Mutating a helical minibinder against a bacterial PIN domain protein

The starting design is a 64-residue minibinder of two helices joined by a short loop, and its target is a bacterial PIN domain-containing protein. Every structure and effect described here is a prediction, with no binding measurements behind it.

Target sequence: MSIRVVFDTNILIATVLSQRGSPYQCLRLAHLGQIQSVTCQEILDEFREKLQFKFRYSLEKVESEVEMIANCSELAIISNTLNVIITDPDDNMVLECAVIGHANYIVTGDKKHLLPLNNYQGIEIVNATDFLSLIAQK

Starting design: DERRERREEFRRALRGMLAYQKRRFARLMKFLREDNDPEDARLYFEMFLRTFRQRLEQLLAKYR

Computed backbone of the complex, before any changes:
């Protein structure tokens, strides 16, 4: 069985901005089928919005990037009812996606809310560089 | 009974999804107040409507 991973939105954005970093290498493992990316529509919505609103990419480029993530990902349907992180509802969607999608890992750069949790219900929360190190030792 | 629990589950999920969509809409409105070409503004709004409909339909299908 493949290792199942949720990538938070900023990790996905990082893969668009650079193909030389750890975030892109993590996504490449998912494209190669060595890990199973798990996502939800809410994460994809946020990804789309950041590409559109912050980076001002064309609609065509934005949808192409969203399709690339969706095509290597299993879609978890969340109910938007998890309220662990009161100060950031969007981080709760990442946690809920991981729980519903039976993820082993959440890969994130969020040092304020997600990384400090370290582990949630058996789901390890790590940055992209540490994730690659963990997978290399398995 | 199971029907009552499922209806309550649906109501909680619907409230969560609508609360999420309110946050999305607020972000869209904030963005649309910036300097945008009218055609780009129309496309952003149409994208919001399409994805909102898709998300709602997914929720309704789960509780069919």

The binder's first helix lays Tyr20, Arg23, Arg24 and Arg27 against an acidic surface formed by the target's Glu42, Asp45, Glu49 and Asp90. Further along, its Leu28 and Phe31 rest on target Phe53, and its loop hydrogen-bonds to target Arg56. From the second helix, Tyr44, Met47 and Arg55 reach the target's Gln52, Arg48 and Glu42, respectively. This is the first working design, and each step is compared with the working design of the moment.

Step 1. Together, R24M, F31I and N36A are predicted to diminish binding. Binder Arg24 forms salt bridges with target Asp45 and Glu49, which uncharged methionine cannot replace. Ile31 loses the phenylalanine's packing on target Phe53 and Arg56, and Ala36 gives up a hydrogen bond to that arginine. A new salt bridge from binder Asp40 to target Arg56 apparently does not compensate.

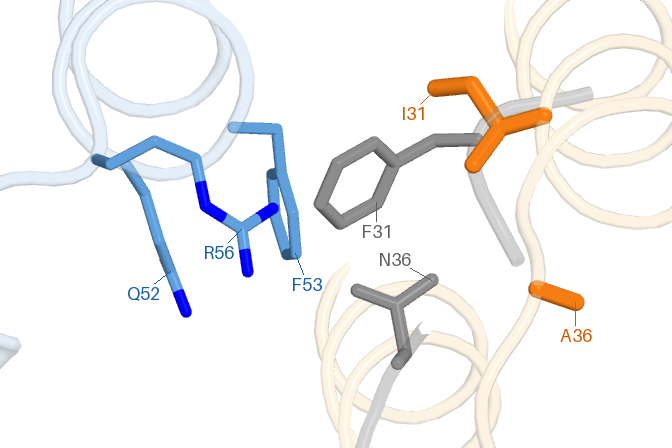
F31I and N36A near target Gln52, Phe53 and Arg56, with old side chains in gray, new ones in orange and target residues in blue. The close-ups each come from a single predicted structure, whose polar contacts are dashed; the text counts only contacts that most of the models share.

Step 2. The pair Y44S and M47Q is predicted to be beneficial. In the second helix, Gln47 preserves the methionine's packing on target Arg48 and adds a hydrogen bond to target Glu63. Ser44 only grazes target Gln52, where the tyrosine packed. An amide plausibly suits these charged neighbours better than methionine, though the mutations are not tested separately. Both enter the working design.

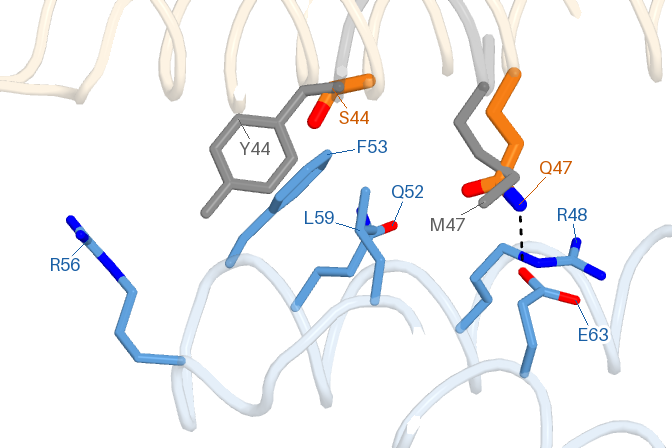
M47Q and Y44S with target Arg48, Gln52 and Glu63.

Step 3. L18T with E57A is predicted to diminish binding sharply. The variant has no reliable placement on the target, yet neither original residue makes a lasting contact with it, so the interface offers no explanation. Threonine is a poorer helix former than leucine and may unsettle the binder's own fold.

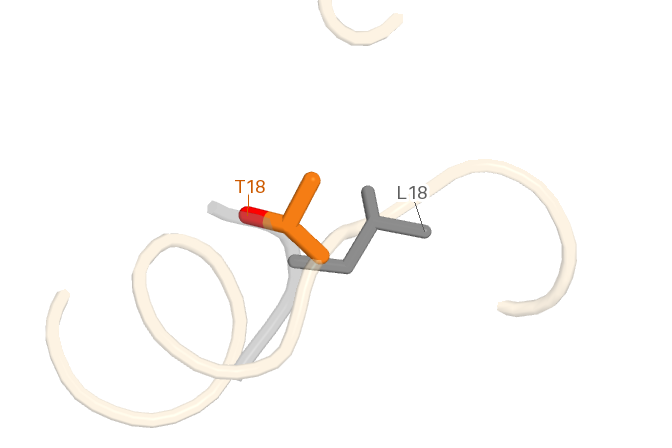
L18T, with no target residue close enough to be drawn.

Step 4. The combination of R7L, Y20H and S44Y is predicted to be neutral. Binder His20 retains the tyrosine's hydrogen bond to target Asp45 and its packing on target Glu42 and Met93, while position 7 stays out of the interface. Tyr44 packs against the target's Gln52, Phe53 and Leu59, but binder Arg23 and Arg27 lose their salt bridges to target Asp90. Gains and losses may cancel, and the working design stands.

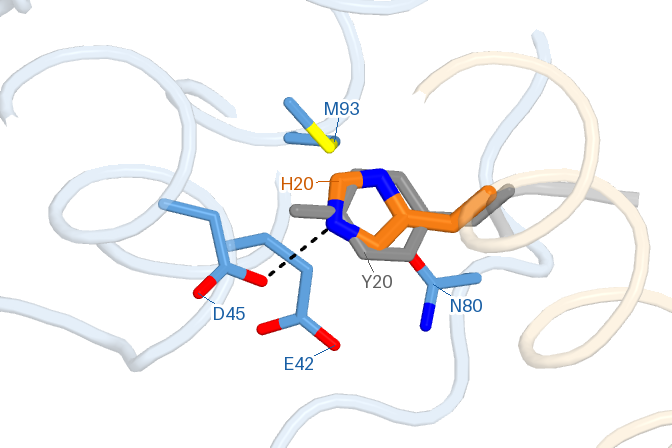
Y20H beside target Glu42, Asp45 and Met93.

Step 5. Y20A and R23G are predicted to be strongly deleterious, leaving no well-defined binding mode. The first removes the ring that packs on target Met93 and the hydroxyl that bonds to target Asp45. The second deletes a side chain that lies on target Pro89 and pairs with target Asp90. Glycine may also loosen the helix.

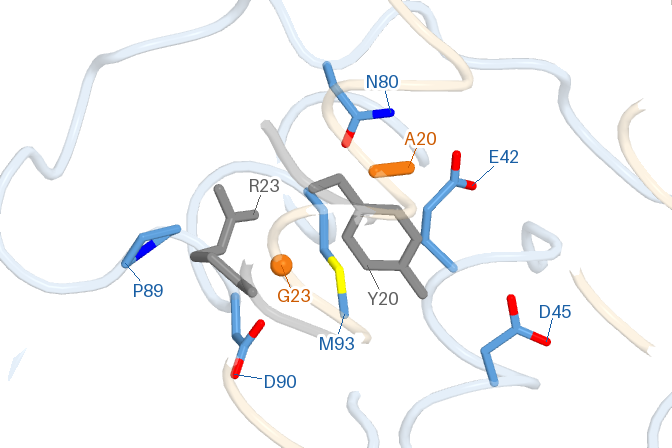
Y20A and R23G with target Asp45, Pro89, Asp90 and Met93.

Step 6. With R23E, R24A and F31M, binding is predicted to diminish greatly, and the binder's position becomes uncertain. The two arginines engage the target's Asp90, Asp45 and Glu49, so removing both and introducing a carboxylate probably spoils the charge match. Methionine also takes away the ring that sat on target Phe53.

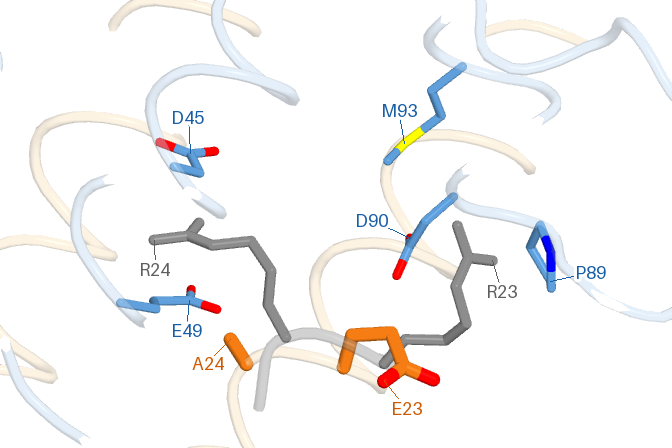
R23E and R24A, laid onto the earlier design's pose, near target Asp45, Glu49 and Asp90.

Step 7. The mutations R24H, E34D and N36Q are predicted to be deleterious. Binder His24 still packs on target Asp45 and hydrogen-bonds to target Glu49, but the arginine's salt bridges are gone. The shorter Asp34 loses the glutamate's salt bridge to target Arg56, and Gln36 trades a hydrogen bond to that residue for packing on target Phe53. The lost charge pairs are the likely cost.

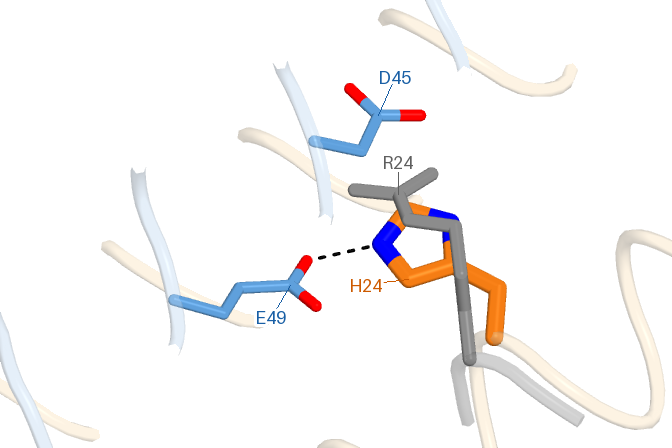
R24H facing target Asp45 and Glu49.

Step 8. R23F plus E34W is predicted to diminish binding substantially. Binder Phe23 packs on target Pro89 and Asp90, but offers the aspartate no countercharge. Trp34 abandons the salt bridge to target Arg56 and finds no stable partner. Aromatic bulk seems a poor exchange for charge at one or both sites.

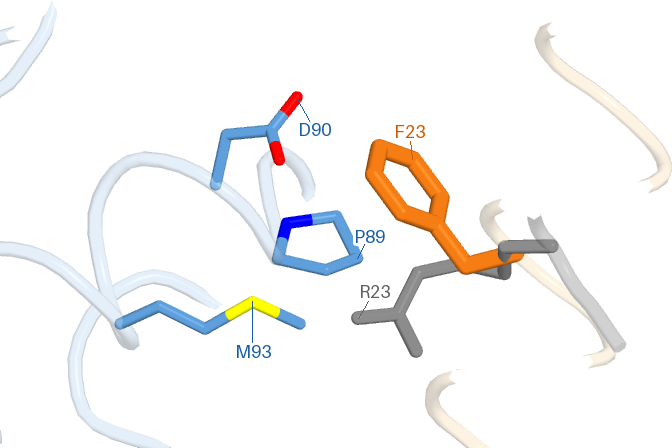
R23F against target Pro89, Asp90 and Met93.

Step 9. G16W, R27Q and E34K are predicted to be highly deleterious, and no dependable complex emerges. Binder Gly16 lies just beside target Ser79 and Asn80, where tryptophan may not fit. Gln27 lacks the charge that paired with target Glu49 and Asp90, and Lys34 puts a positive charge where glutamate met target Arg56. Any of these could be responsible.

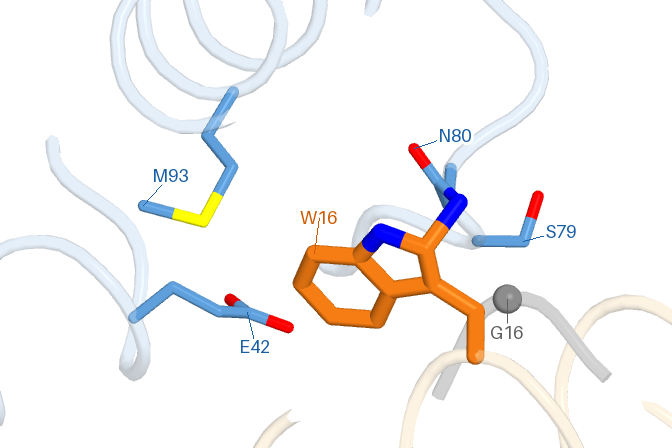
G16W near target Glu42, Ser79, Asn80 and Met93.

Step 10. Pairing R23M with L43K is predicted to diminish binding severely. Binder Met23 still packs on target Pro89 but cannot form the salt bridge to target Asp90. Lys43 touches target Leu59 as the leucine did, now bringing a charge to a nonpolar contact. Binder Arg55 also loses its hydrogen bond to the backbone of target Ile78. Since the packing survives, misplaced charge may matter more here than shape.

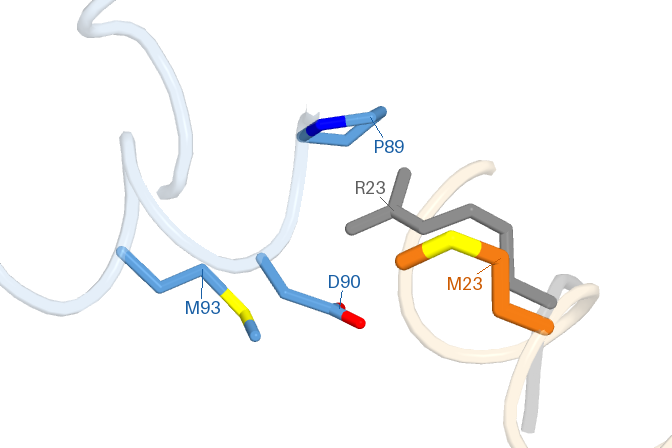
R23M with target Pro89, Asp90 and Met93.

Step 11. Taken together, L28M, Q47A and R55H are predicted to be neutral. Binder Met28 loses a marginal contact with target Phe53, and Ala47 lets go of target Arg48 and Glu63. His55 replaces the arginine's bonds to target Glu42 and the Ile78 backbone with packing on target Gln41 and Glu42 and a hydrogen bond to target Asp45. These may offset the losses, and none of the mutations is kept.

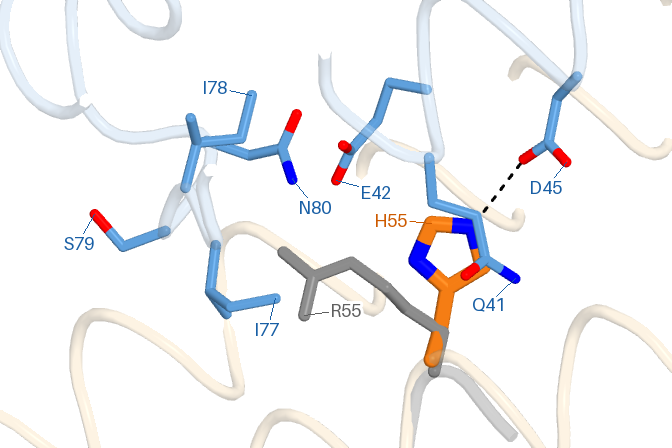
R55H among target Gln41, Glu42, Asp45 and Ile78.

Step 12. Y20H, D35N and R55D are predicted to boost binding. Binder His20 again donates a hydrogen bond to target Asp45, and Asn35 comes lightly against target Arg56. Asp55 gives up the arginine's bonds and sits near target Asp45, a like charge, while the salt bridges to target Asp90 disappear. Those changes hardly explain a gain. New packing elsewhere may, with binder Arg24, Thr51 and Gln58 settling on target Glu49, Arg48 and Gln41, respectively. All three mutations carry forward.

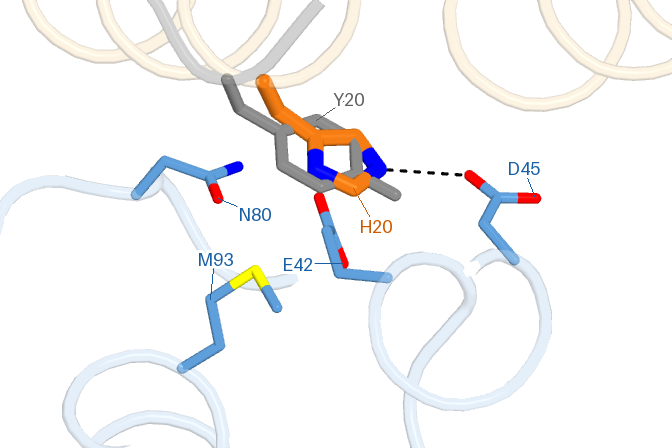
Y20H with target Glu42, Asp45, Asn80 and Met93.

Step 13. The set R27I, D55R and Q58H is predicted to be strongly deleterious, with no trustworthy docking. Isoleucine removes the binder's salt bridge from position 27 to target Glu49, and histidine replaces a glutamine that packs on and hydrogen-bonds to target Gln41. Earlier working designs accommodate Arg55, so suspicion falls more on the other two mutations.

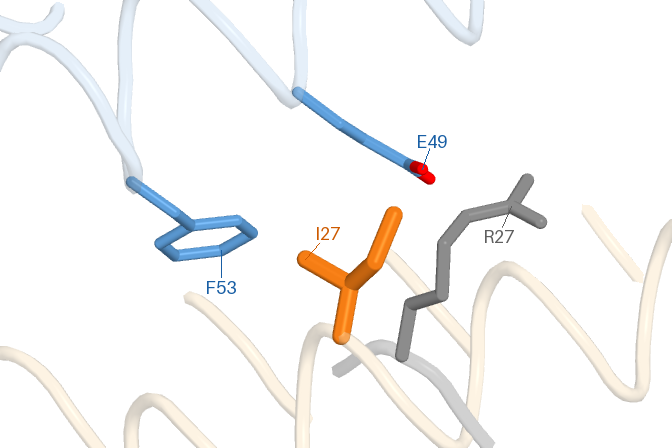
R27I near target Glu49 and Phe53.

Step 14. For R23K, F31S and K62R, binding is predicted to diminish steeply. Binder Lys23 regains a salt bridge with target Asp90 but leaves target Pro89. Ser31 still touches target Phe53 but no longer reaches target Arg56. Arg62 only skims the target's loop at Ile77, losing the lysine's packing and backbone hydrogen bond there. Preserving positive charge is evidently not enough to offset these losses.

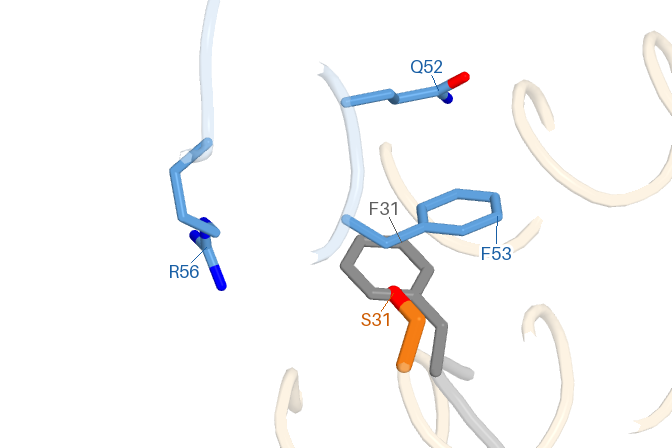
F31S beside target Gln52, Phe53 and Arg56.

Step 15. A13S, R27Y and F31W are predicted to be very deleterious, and the binder finds no convincing position. Serine adds a hydroxyl where binder Ala13 packs on target Ser79, and tyrosine removes the salt bridge to target Glu49. Tryptophan stays aromatic but may be too large for the phenylalanine's place against target Phe53 and Arg56.

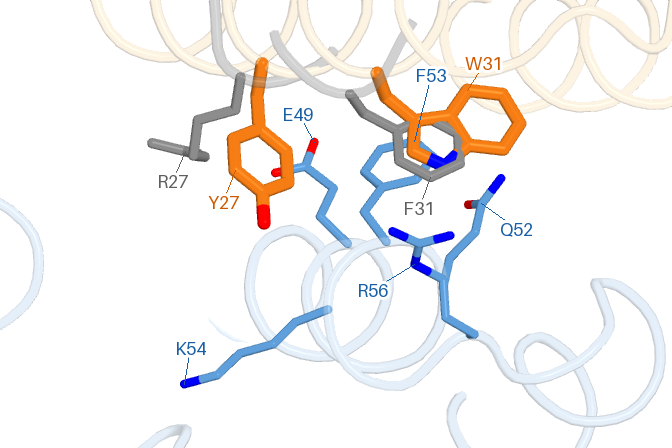
F31W and R27Y with target Glu49, Phe53 and Arg56.

Step 16. D55S, L60E and A61E are predicted to be beneficial. Binder Ser55 lightly touches target Gln41 and Asp45, and removing the carboxylate probably relieves repulsion from the latter. Glu60 and Glu61, like their predecessors, make no persistent target contact, so any contribution from them would be indirect. All three join the working design.

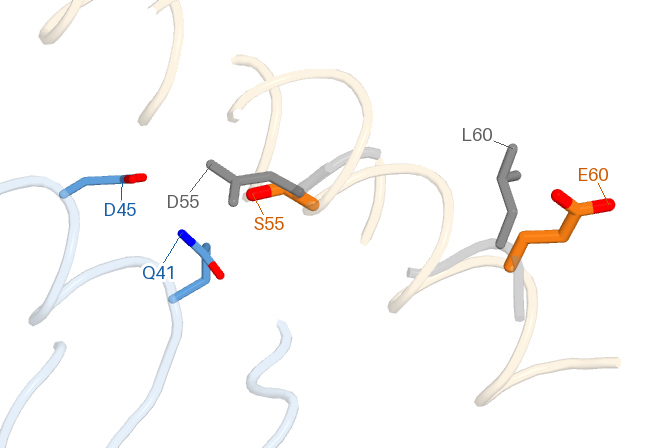
D55S and L60E, with target Gln41 and Asp45.

The design from step 16 is the best of the run, carrying Y20H, D35N, Y44S, M47Q, R55S, L60E and A61E relative to the start. It is predicted to bind far better than the starting design, and its interface is modelled with confidence.

Final design: DERRERREEFRRALRGMLAHQKRRFARLMKFLRENNDPEDARLSFEQFLRTFRQSLEQLEEKYR

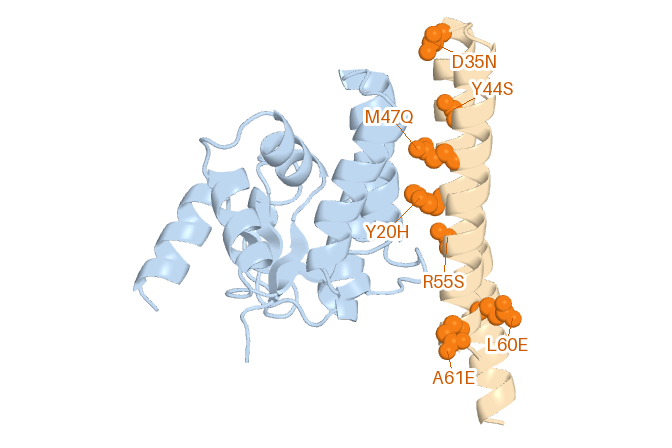
The final complex, with the target in pale blue, the binder in pale orange and side chains that differ from the start as orange spheres.

The predictions favor a first helix that presents arginines to this acidic target: Arg24 to target Asp45 and Glu49, Arg27 to target Glu49, and Arg23 lying on target Pro89. Salt bridges to target Asp90 appear dispensable. Binder position 20 suits a ring that can donate a hydrogen bond, histidine or tyrosine, and position 31 suits phenylalanine against target Phe53 and Arg56.

On the second helix, the final model pairs Ser44 with target Gln52, Gln47 and Arg50 with target Glu63, Gln58 with target Gln41, and Lys62 with the backbone of target Ile77. Leu43 supplies a nonpolar contact with target Leu59. Position 55 tolerates varied side chains, with serine in the best design.

The predictions argue against replacing Arg23, Arg24, Arg27 or Phe31, stripping position 20 to alanine, or crowding position 16. Even mutations away from the interface can be costly. Because mutations always come in groups here, these preferences are inferences, firmest where several steps agree.